Biochemist: The target is a bacterial DUF222 domain-containing protein.

Target sequence: MSQTAPVAPSTDSVRAWYDQALVEDAMVYDITREAATVLSSLLLTRMSEATDDGAREHWAARRRLVKQQTKALDPADRAGLIAQQQAWVHEAQALTDLPLT

Starting binder: SSEAIEFVDEVADSLVDTVDQLKRALKRLLAYAKKRGLSKEAQEYIKDAIILAKVLTYNIDLAAKAIEEEIEEQAAQ

This is the structural model for those sequences.
């Protein structure tokens, strides 16, 4: 899918020169890493608001798992990236919907 | 070796962190340009810089993974 057209020296000409498949793969990877960042931030908020040591450790363990999963991402595995991104987004949404108690 | 893998991971993580800082600064600059109503051409330059930064992060992690795989293959021989 091409969204660019050649023009005089500008941002459009830079994109016309670049491999669009590479750009799309990089954006999938970026979106996946962003989802991890968002989820990690929500988990940090839950940790800071926890009043029970057990609850705090639960959120901390979840945050460590997100970091481990991020390190294990395979940038070349597009299907795996999309699956992980969707799981993290779903988890983040569930946290946003969950009342603090 | 384990030491070589740790070196590659450490360098790659540092590079990705630096690019993340660059992306955040570019996004702040883009937000400023939009708020001030600056030209579409100026905004497109900033948008393209952000895209290039995302490509850079992707290539850094691909390179790190490829280097580590080669190190592991050599160690297995």
């Amino acid at each position: 899918m091409s969204q660019t057209a050649p023009v005089a020296p500008s941002t459009d000409s830079v994109r016309a020169w670049y491999d669009q498949a590479l750009v799309e793969d990089a954006m999938v990877y970026d979106i996946t890493r962003e989802a991890a960042t968002v989820l990690s931030s929500l988990l940090l908020t839950r940790m800071s608001e926890a009043t029970d040591d057990g609850a705090r450790e639960h959120w901390a363990a979840r945050r460590r798992l997100v970091k481990q999963q991020t390190k294990a991402l395979d940038p070349a595995d597009r299907a795996g990236l999309i699956a992980q991104q969707q799981a993290w987004v779903h988890e983040a949404q569930a946290l946003t919907d969950l009342p603090l108690t | 070796s384990s030491e070589a893998i740790e070196f590659v991971d450490e360098v790659a993580d540092s590079l990705v962190d630096t690019v993340d800082q660059l992306k955040r600064a570019l996004k702040r600059l883009l937000a400023y340009a939009k708020k001030r109503g600056l030209s579409k051409e100026a905004q497109e330059y900033i948008k393209d810089a952000i895209i290039l930064a995302k490509v850079l992060t992707y290539n850094i992690d691909l390179a790190a993974k490829a280097i580590e795989e080669e190190i592991e293959e050599q160690a297995a021989q």

Structural biologist: Every structure and outcome we discuss is computed, not measured.

Biochemist: Does K47E/T57V improve the binder's predicted binding, or is it a liability?

Structural biologist: It improves predicted binding, so this mutant becomes the incumbent, the design we build on and compare against. On binder helix 2, Thr57 only grazes the target's Tyr29 and Arg33, whereas valine rests against Arg33, perhaps suiting its hydrocarbon stem. Position 47 makes no lasting contact either way, but the pair shares the credit.

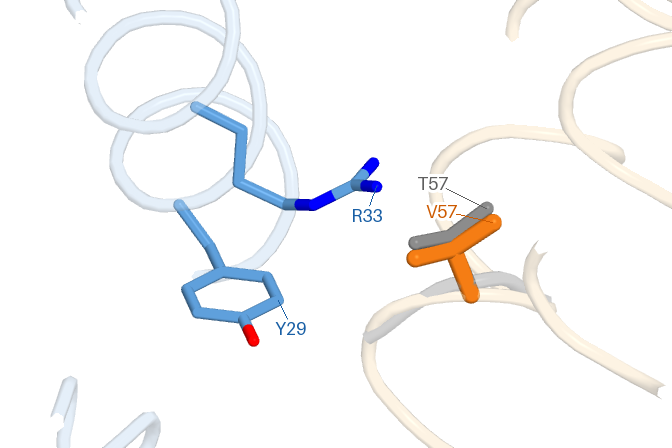
T57V is shown near target Tyr29 and Arg33, with the old side chain gray, the new one orange and target residues blue. Dashes in these pictures mark polar contacts in a single prediction; some don't hold up in repeat predictions, and the text doesn't count them.

Biochemist: Would the binder bind better or worse after K54E/K65Y?

Structural biologist: Far worse, by prediction, with no reliable bound arrangement. The incumbent's Lys54 lies against target Met27 and forms a salt bridge with Asp30, while its Lys65 touches target Asp74. Glutamate probably repels Asp30, though either swap could contribute.

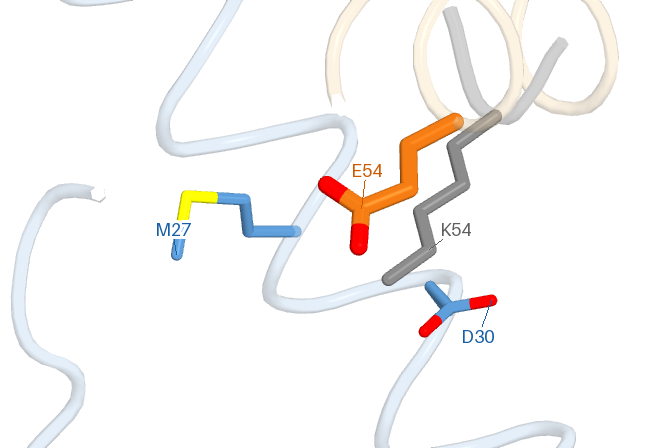
K54E is shown with target Met27 and Asp30.

Biochemist: Is binding gained or reduced with L52Y/V55Y/L62F?

Structural biologist: Reduced, in the model. Binder position 52 loses the target's Val14 and Tyr18, and position 55 loses Val23 while keeping Ala26. The new Phe62 meets target Pro75 and Ala76, as leucine does. The tyrosines may be too bulky, since the binder's nearby Asp48 and Ile51 also lose contacts.

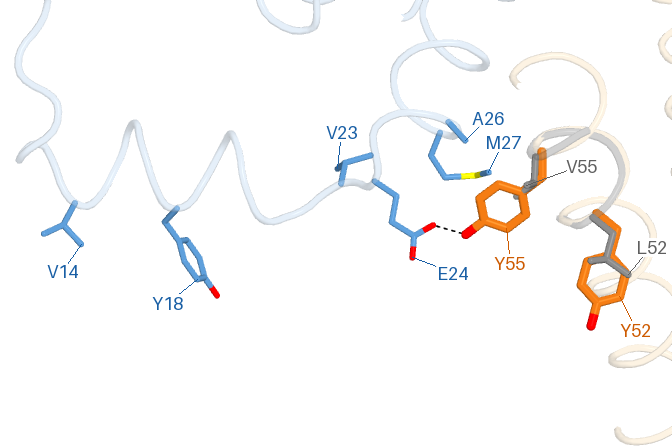
V55Y and L52Y are shown with target Val14, Tyr18, Val23 and Ala26.

Biochemist: What is the expected affinity change for the K54F/L62F mutant?

Structural biologist: A large predicted decrease, and the binder cannot be placed with confidence. Phenylalanine cannot replace the salt bridge from binder Lys54 to target Asp30. That is a plausible cause, although L62F is also in the previous unsuccessful mutant.

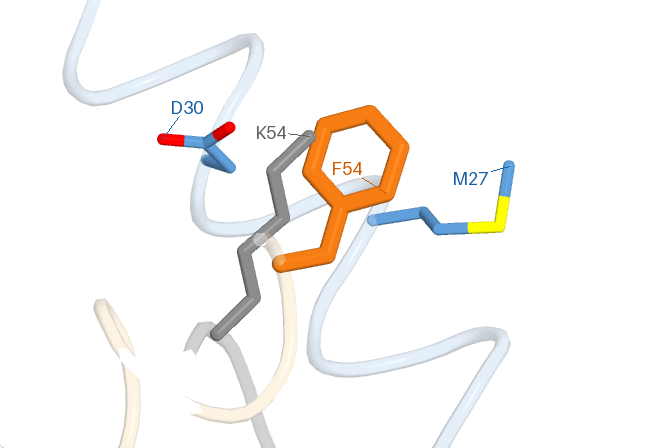
K54F is shown with target Met27 and Asp30.

Biochemist: What's the binding outcome of K27H/D61F?

Structural biologist: A large computed reduction. Lys27, on binder helix 1, gives up its salt bridge to target Glu34. At binder position 61, phenylalanine touches target Tyr29 and Pro75 but lacks aspartate's hydrogen bond to Tyr29. The added nonpolar contact apparently cannot repay those polar losses.

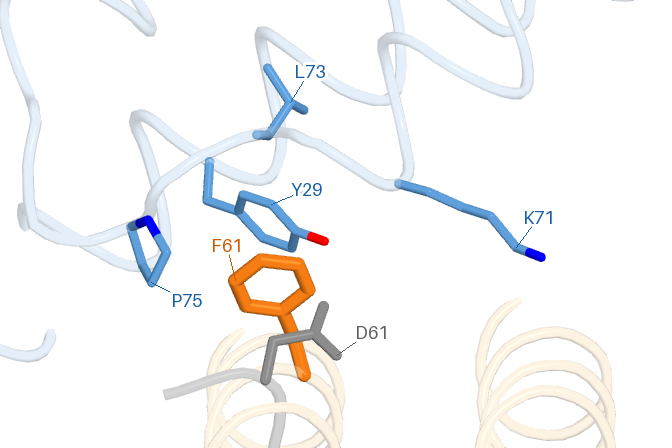
D61F is shown with target Tyr29 and Pro75.

Biochemist: Does D20Q/K27Y help binding, or is it a liability?

Structural biologist: Neither; it's predicted to be about neutral, so the incumbent stays. The binder's Asp20 and Lys27 lose their bridges to target Arg33 and Glu34, while its Asp61 picks up Arg33, possibly compensating. Lys27 thus looks dispensable, which casts suspicion on D61F in the previous mutant.

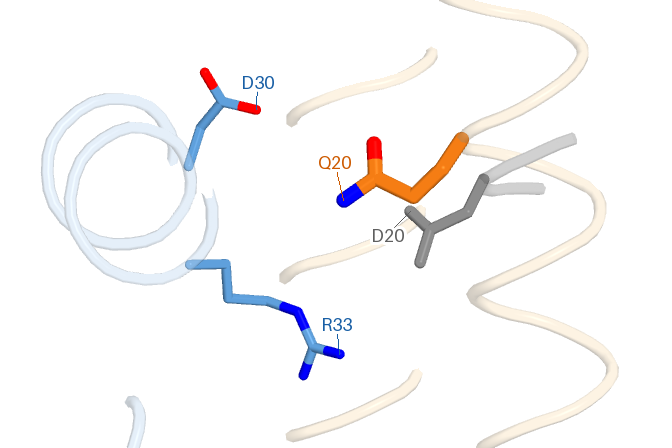
D20Q is shown with target Asp30 and Arg33.

Biochemist: Would the binder bind better or worse after E41L/I51D/Y58I?

Structural biologist: Worse, the prediction says. Binder Tyr58 nestles among target Leu22, Asp25, Ala26, Tyr29 and Pro75, hydrogen-bonding to the proline's backbone. Isoleucine loses that bond, Leu22 and Asp25, probably for lack of reach. Binder position 51 trades target Arg15 for Val23, and Lys54 loses its bridge to target Asp30. Position 41 stays off the interface.

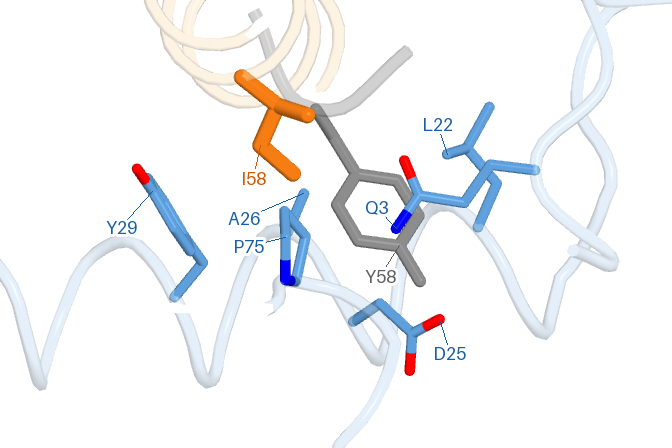
Y58I is shown with target Leu22, Asp25, Ala26, Tyr29 and Pro75.

Biochemist: Is binding gained or reduced with I51K/K65R?

Structural biologist: Neither; modelled binding is essentially unchanged, and we keep the incumbent. Binder Arg65 adds a salt bridge to target Asp74, but position 51 leaves target Arg15 and merely brushes Met27. Gain and loss may cancel.

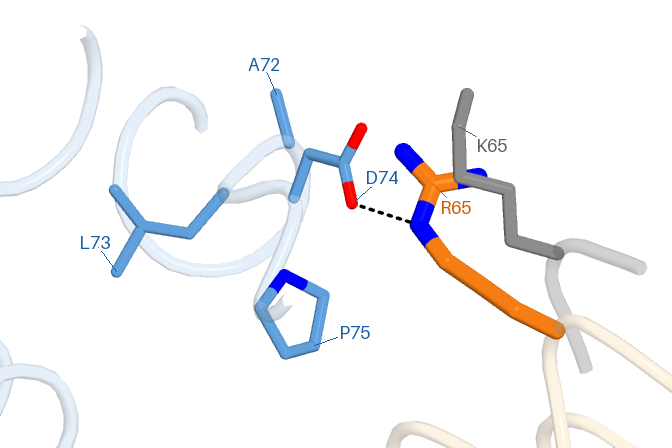
K65R is shown with target Asp74 and Pro75.

Biochemist: What affinity change is expected for Y45R/E68K?

Structural biologist: A predicted increase, making this the new incumbent. Neither binder position touches the target steadily, before or after, so contacts don't explain it. Both swaps make the binder more positive, which might suit an acidic target, but that is conjecture.

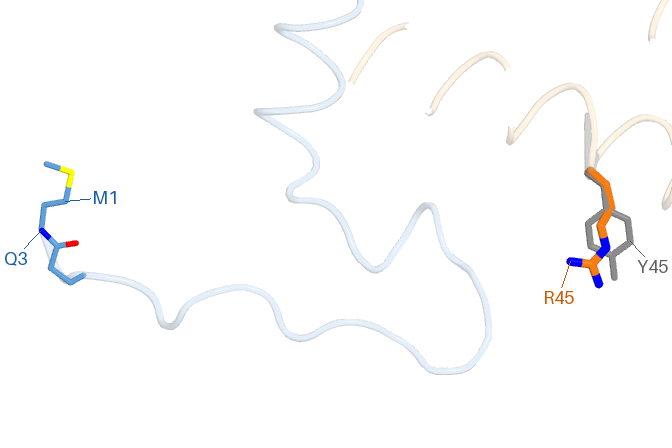
Y45R is shown with target Met1 and Gln3.

Biochemist: What's the binding outcome of K54S/V57P?

Structural biologist: A predicted reduction. Binder Ser54 still touches target Met27 and Asp30, but without the salt bridge. Proline keeps the contact with target Arg33, yet lacks the backbone hydrogen a helix needs. Distortion could explain why neighbouring binder Tyr58 loses target Leu22 and its hydrogen bond to Pro75.

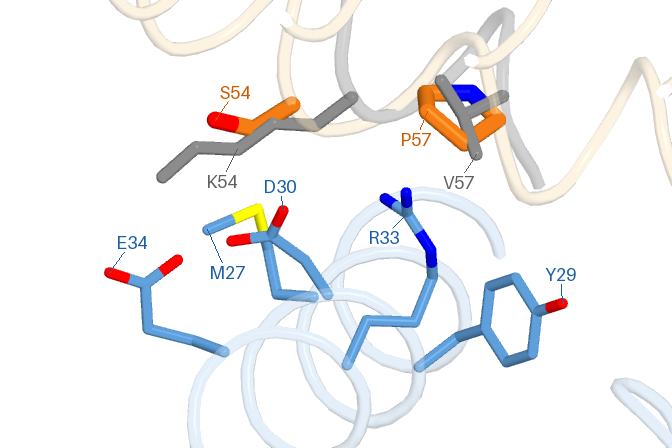
K54S and V57P are shown with target Met27, Asp30 and Arg33.

Biochemist: Does D20H/K65V improve binding, or is it a liability?

Structural biologist: It's a predicted liability. Binder position 20 loses its bridge to target Arg33, and the shorter Val65 keeps target Pro75 but loses Asp74. Since the neutral D20Q/K27Y mutant also lacks that bridge, K65V seems the likelier cause.

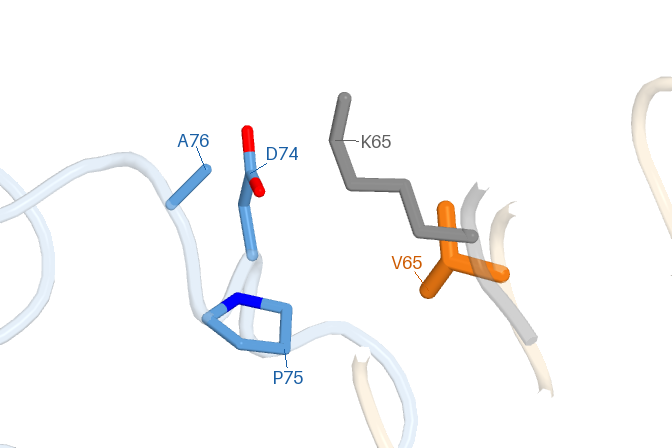
K65V is shown with target Asp74 and Pro75.

Biochemist: Would the binder bind better or worse after E10R/V55I/N59L?

Structural biologist: Better, as modelled, and all three swaps enter the incumbent. Binder Ile55 keeps valine's contact with target Tyr18, Leu59 newly grazes target Leu22, and position 10 remains out of contact. Extra hydrophobic bulk may suit this patch, but the contacts explain little: the binder also loses Asp48's bridge to target Arg15 and Tyr58's hydrogen bond to target Pro75.

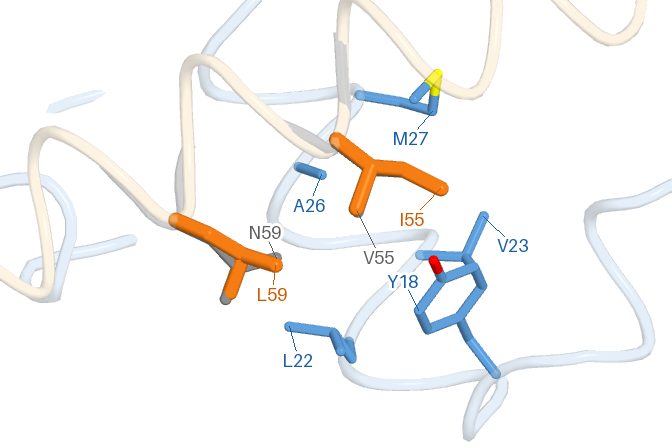
V55I and N59L are shown with target Tyr18 and Leu22.

Biochemist: Is binding gained or reduced with D48K/Y58F/L59M?

Structural biologist: Sharply reduced in the prediction, which finds no dependable complex. The incumbent's Asp48 touches target Val14, so lysine there might repel the adjacent Arg15. Phenylalanine removes the hydroxyl of binder Tyr58, although its hydrogen bond is already absent, and methionine replaces a leucine making only light contact. These effects can't be separated.

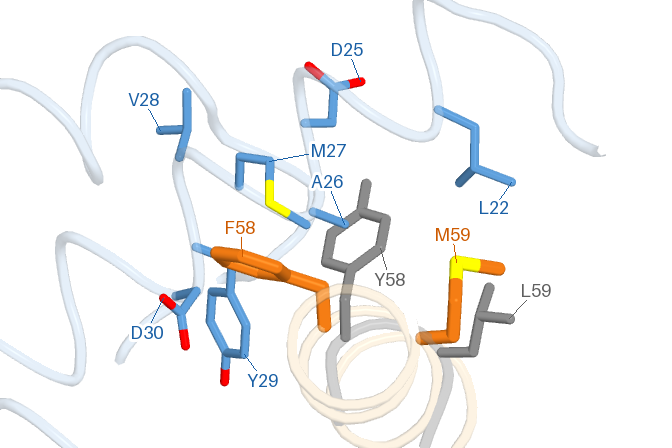
Y58F and L59M are overlaid on the earlier design's pose, with target Leu22, Asp25, Ala26 and Tyr29.

Biochemist: What is the expected affinity change for D48F/I51V/Y58L?

Structural biologist: A steep computed decrease, again without a trustworthy placement. The incumbent's Asp48 and Ile51 both meet target Val14, and the isoleucine also meets Arg15. Those contacts may suffer, and leucine probably cannot cover the broad surface under binder Tyr58.

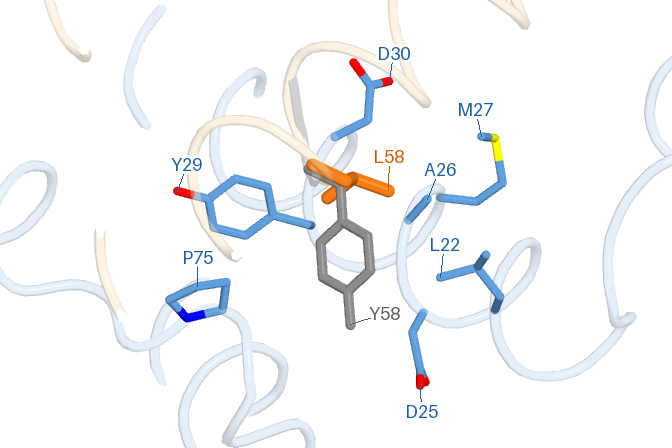
Y58L is overlaid on the earlier design's pose, with target Leu22, Ala26, Tyr29 and Pro75.

Biochemist: What's the binding outcome of K23V/K54E?

Structural biologist: A large predicted reduction. The incumbent's Lys23 and Lys54 reach from separate helices to form salt bridges with target Asp30. Valine loses contact, and glutamate puts a negative charge beside that aspartate, presumably turning attraction into repulsion.

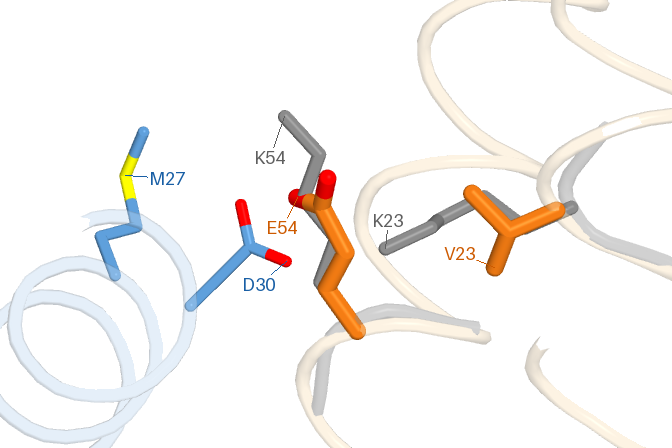
K54E and K23V are shown with target Met27 and Asp30.

Biochemist: Does D13Q/Y58L improve binding, or is it a liability?

Structural biologist: It's a severe liability in the model, leaving no convincing binding mode. Binder Asp13 only skims target Lys71, whereas Tyr58 spans the target's helix and its Pro75 loop. Losing the tyrosine is the likelier cause, consistent with every other mutant that replaces it.

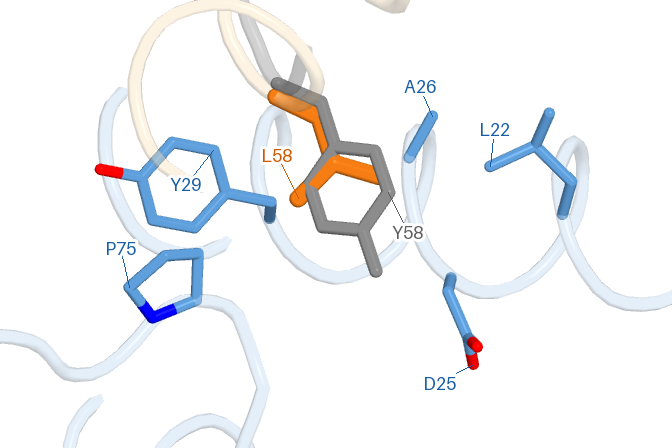
Y58L is overlaid on the earlier design's pose, with target Leu22, Asp25, Tyr29 and Pro75.

Biochemist: Would the binder bind better or worse after K23F/I55L/L62M?

Structural biologist: Worse, by prediction. Binder Leu55 keeps target Tyr18 and adds Leu22, and Met62 retains target Pro75 and Ala76. With that packing preserved, suspicion falls on binder Phe23, which forfeits the bridge to target Asp30 and makes no lasting contact in return.

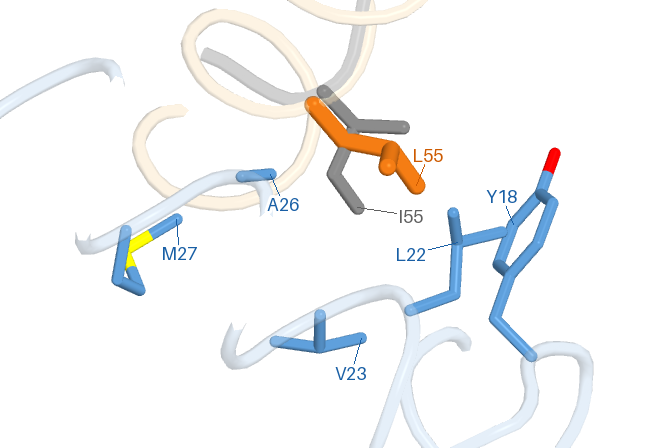
I55L is shown with target Tyr18 and Leu22.

Biochemist: Is binding gained or reduced with I55L/L62Q/K65G?

Structural biologist: Predicted binding is reduced. Binder Leu55 reaches target Tyr18, Leu22 and Ala26, but Gln62 loses target Ala76, and Gly65 loses target Asp74 and Pro75. A looser hold on that loop is plausible, though I55L, shared with the previous mutant, could also hurt.

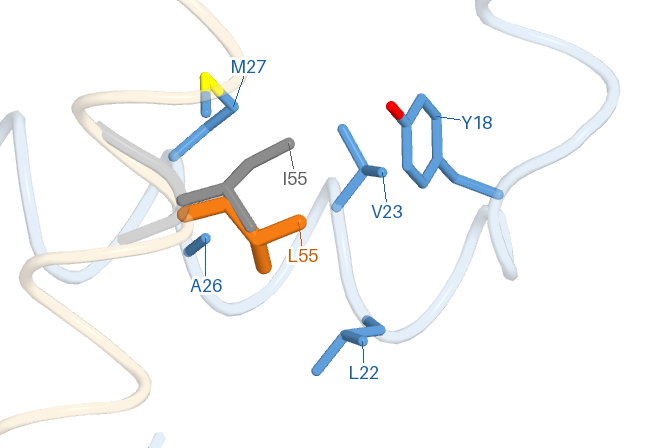
I55L is shown with target Tyr18, Leu22 and Ala26.

Biochemist: Which design comes out best overall?

Structural biologist: The incumbent carrying E10R/Y45R/K47E/V55I/T57V/N59L/E68K. It is predicted to bind far better than the starting design, with a confidently modelled interface.

Final binder: SSEAIEFVDRVADSLVDTVDQLKRALKRLLAYAKKRGLSKEAQERIEDAIILAKILVYLIDLAAKAIKEEIEEQAAQ

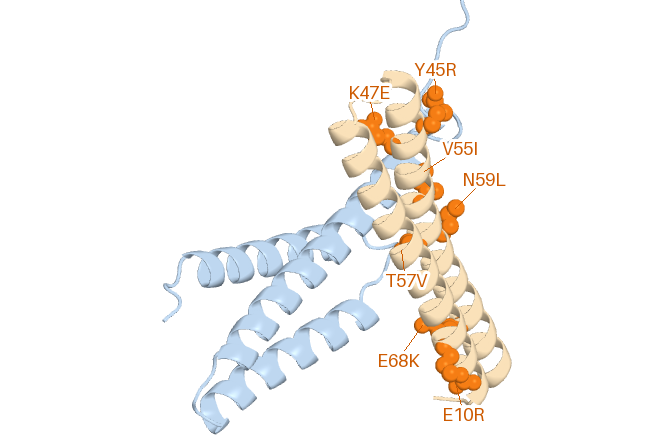
The final complex shows the target in pale blue and the binder in pale orange, with side chains that differ from the start as orange spheres.

Biochemist: So what does this target want from a binder?

Structural biologist: No swap appears alone, so the preferences are inferred. The predictions favor a tyrosine at binder position 58, lying across target Leu22, Asp25, Ala26, Tyr29 and Pro75, and a lysine at 54, supported by another at 23, facing target Asp30.

Around these they favor aliphatic binder residues: Ile51, Leu52 and Ile55 against the target's Val14, Arg15 and Tyr18, Val57 against its Arg33, and Leu62 against its Pro75 and Ala76. They also favor keeping binder Asp61 hydrogen-bonded to target Tyr29, and a long, positive side chain at 65 beside target Asp74.

They disfavor replacing binder Tyr58, an acidic or uncharged residue at 54, tyrosines together at 52 and 55, proline within helix 2, and a short side chain at 65.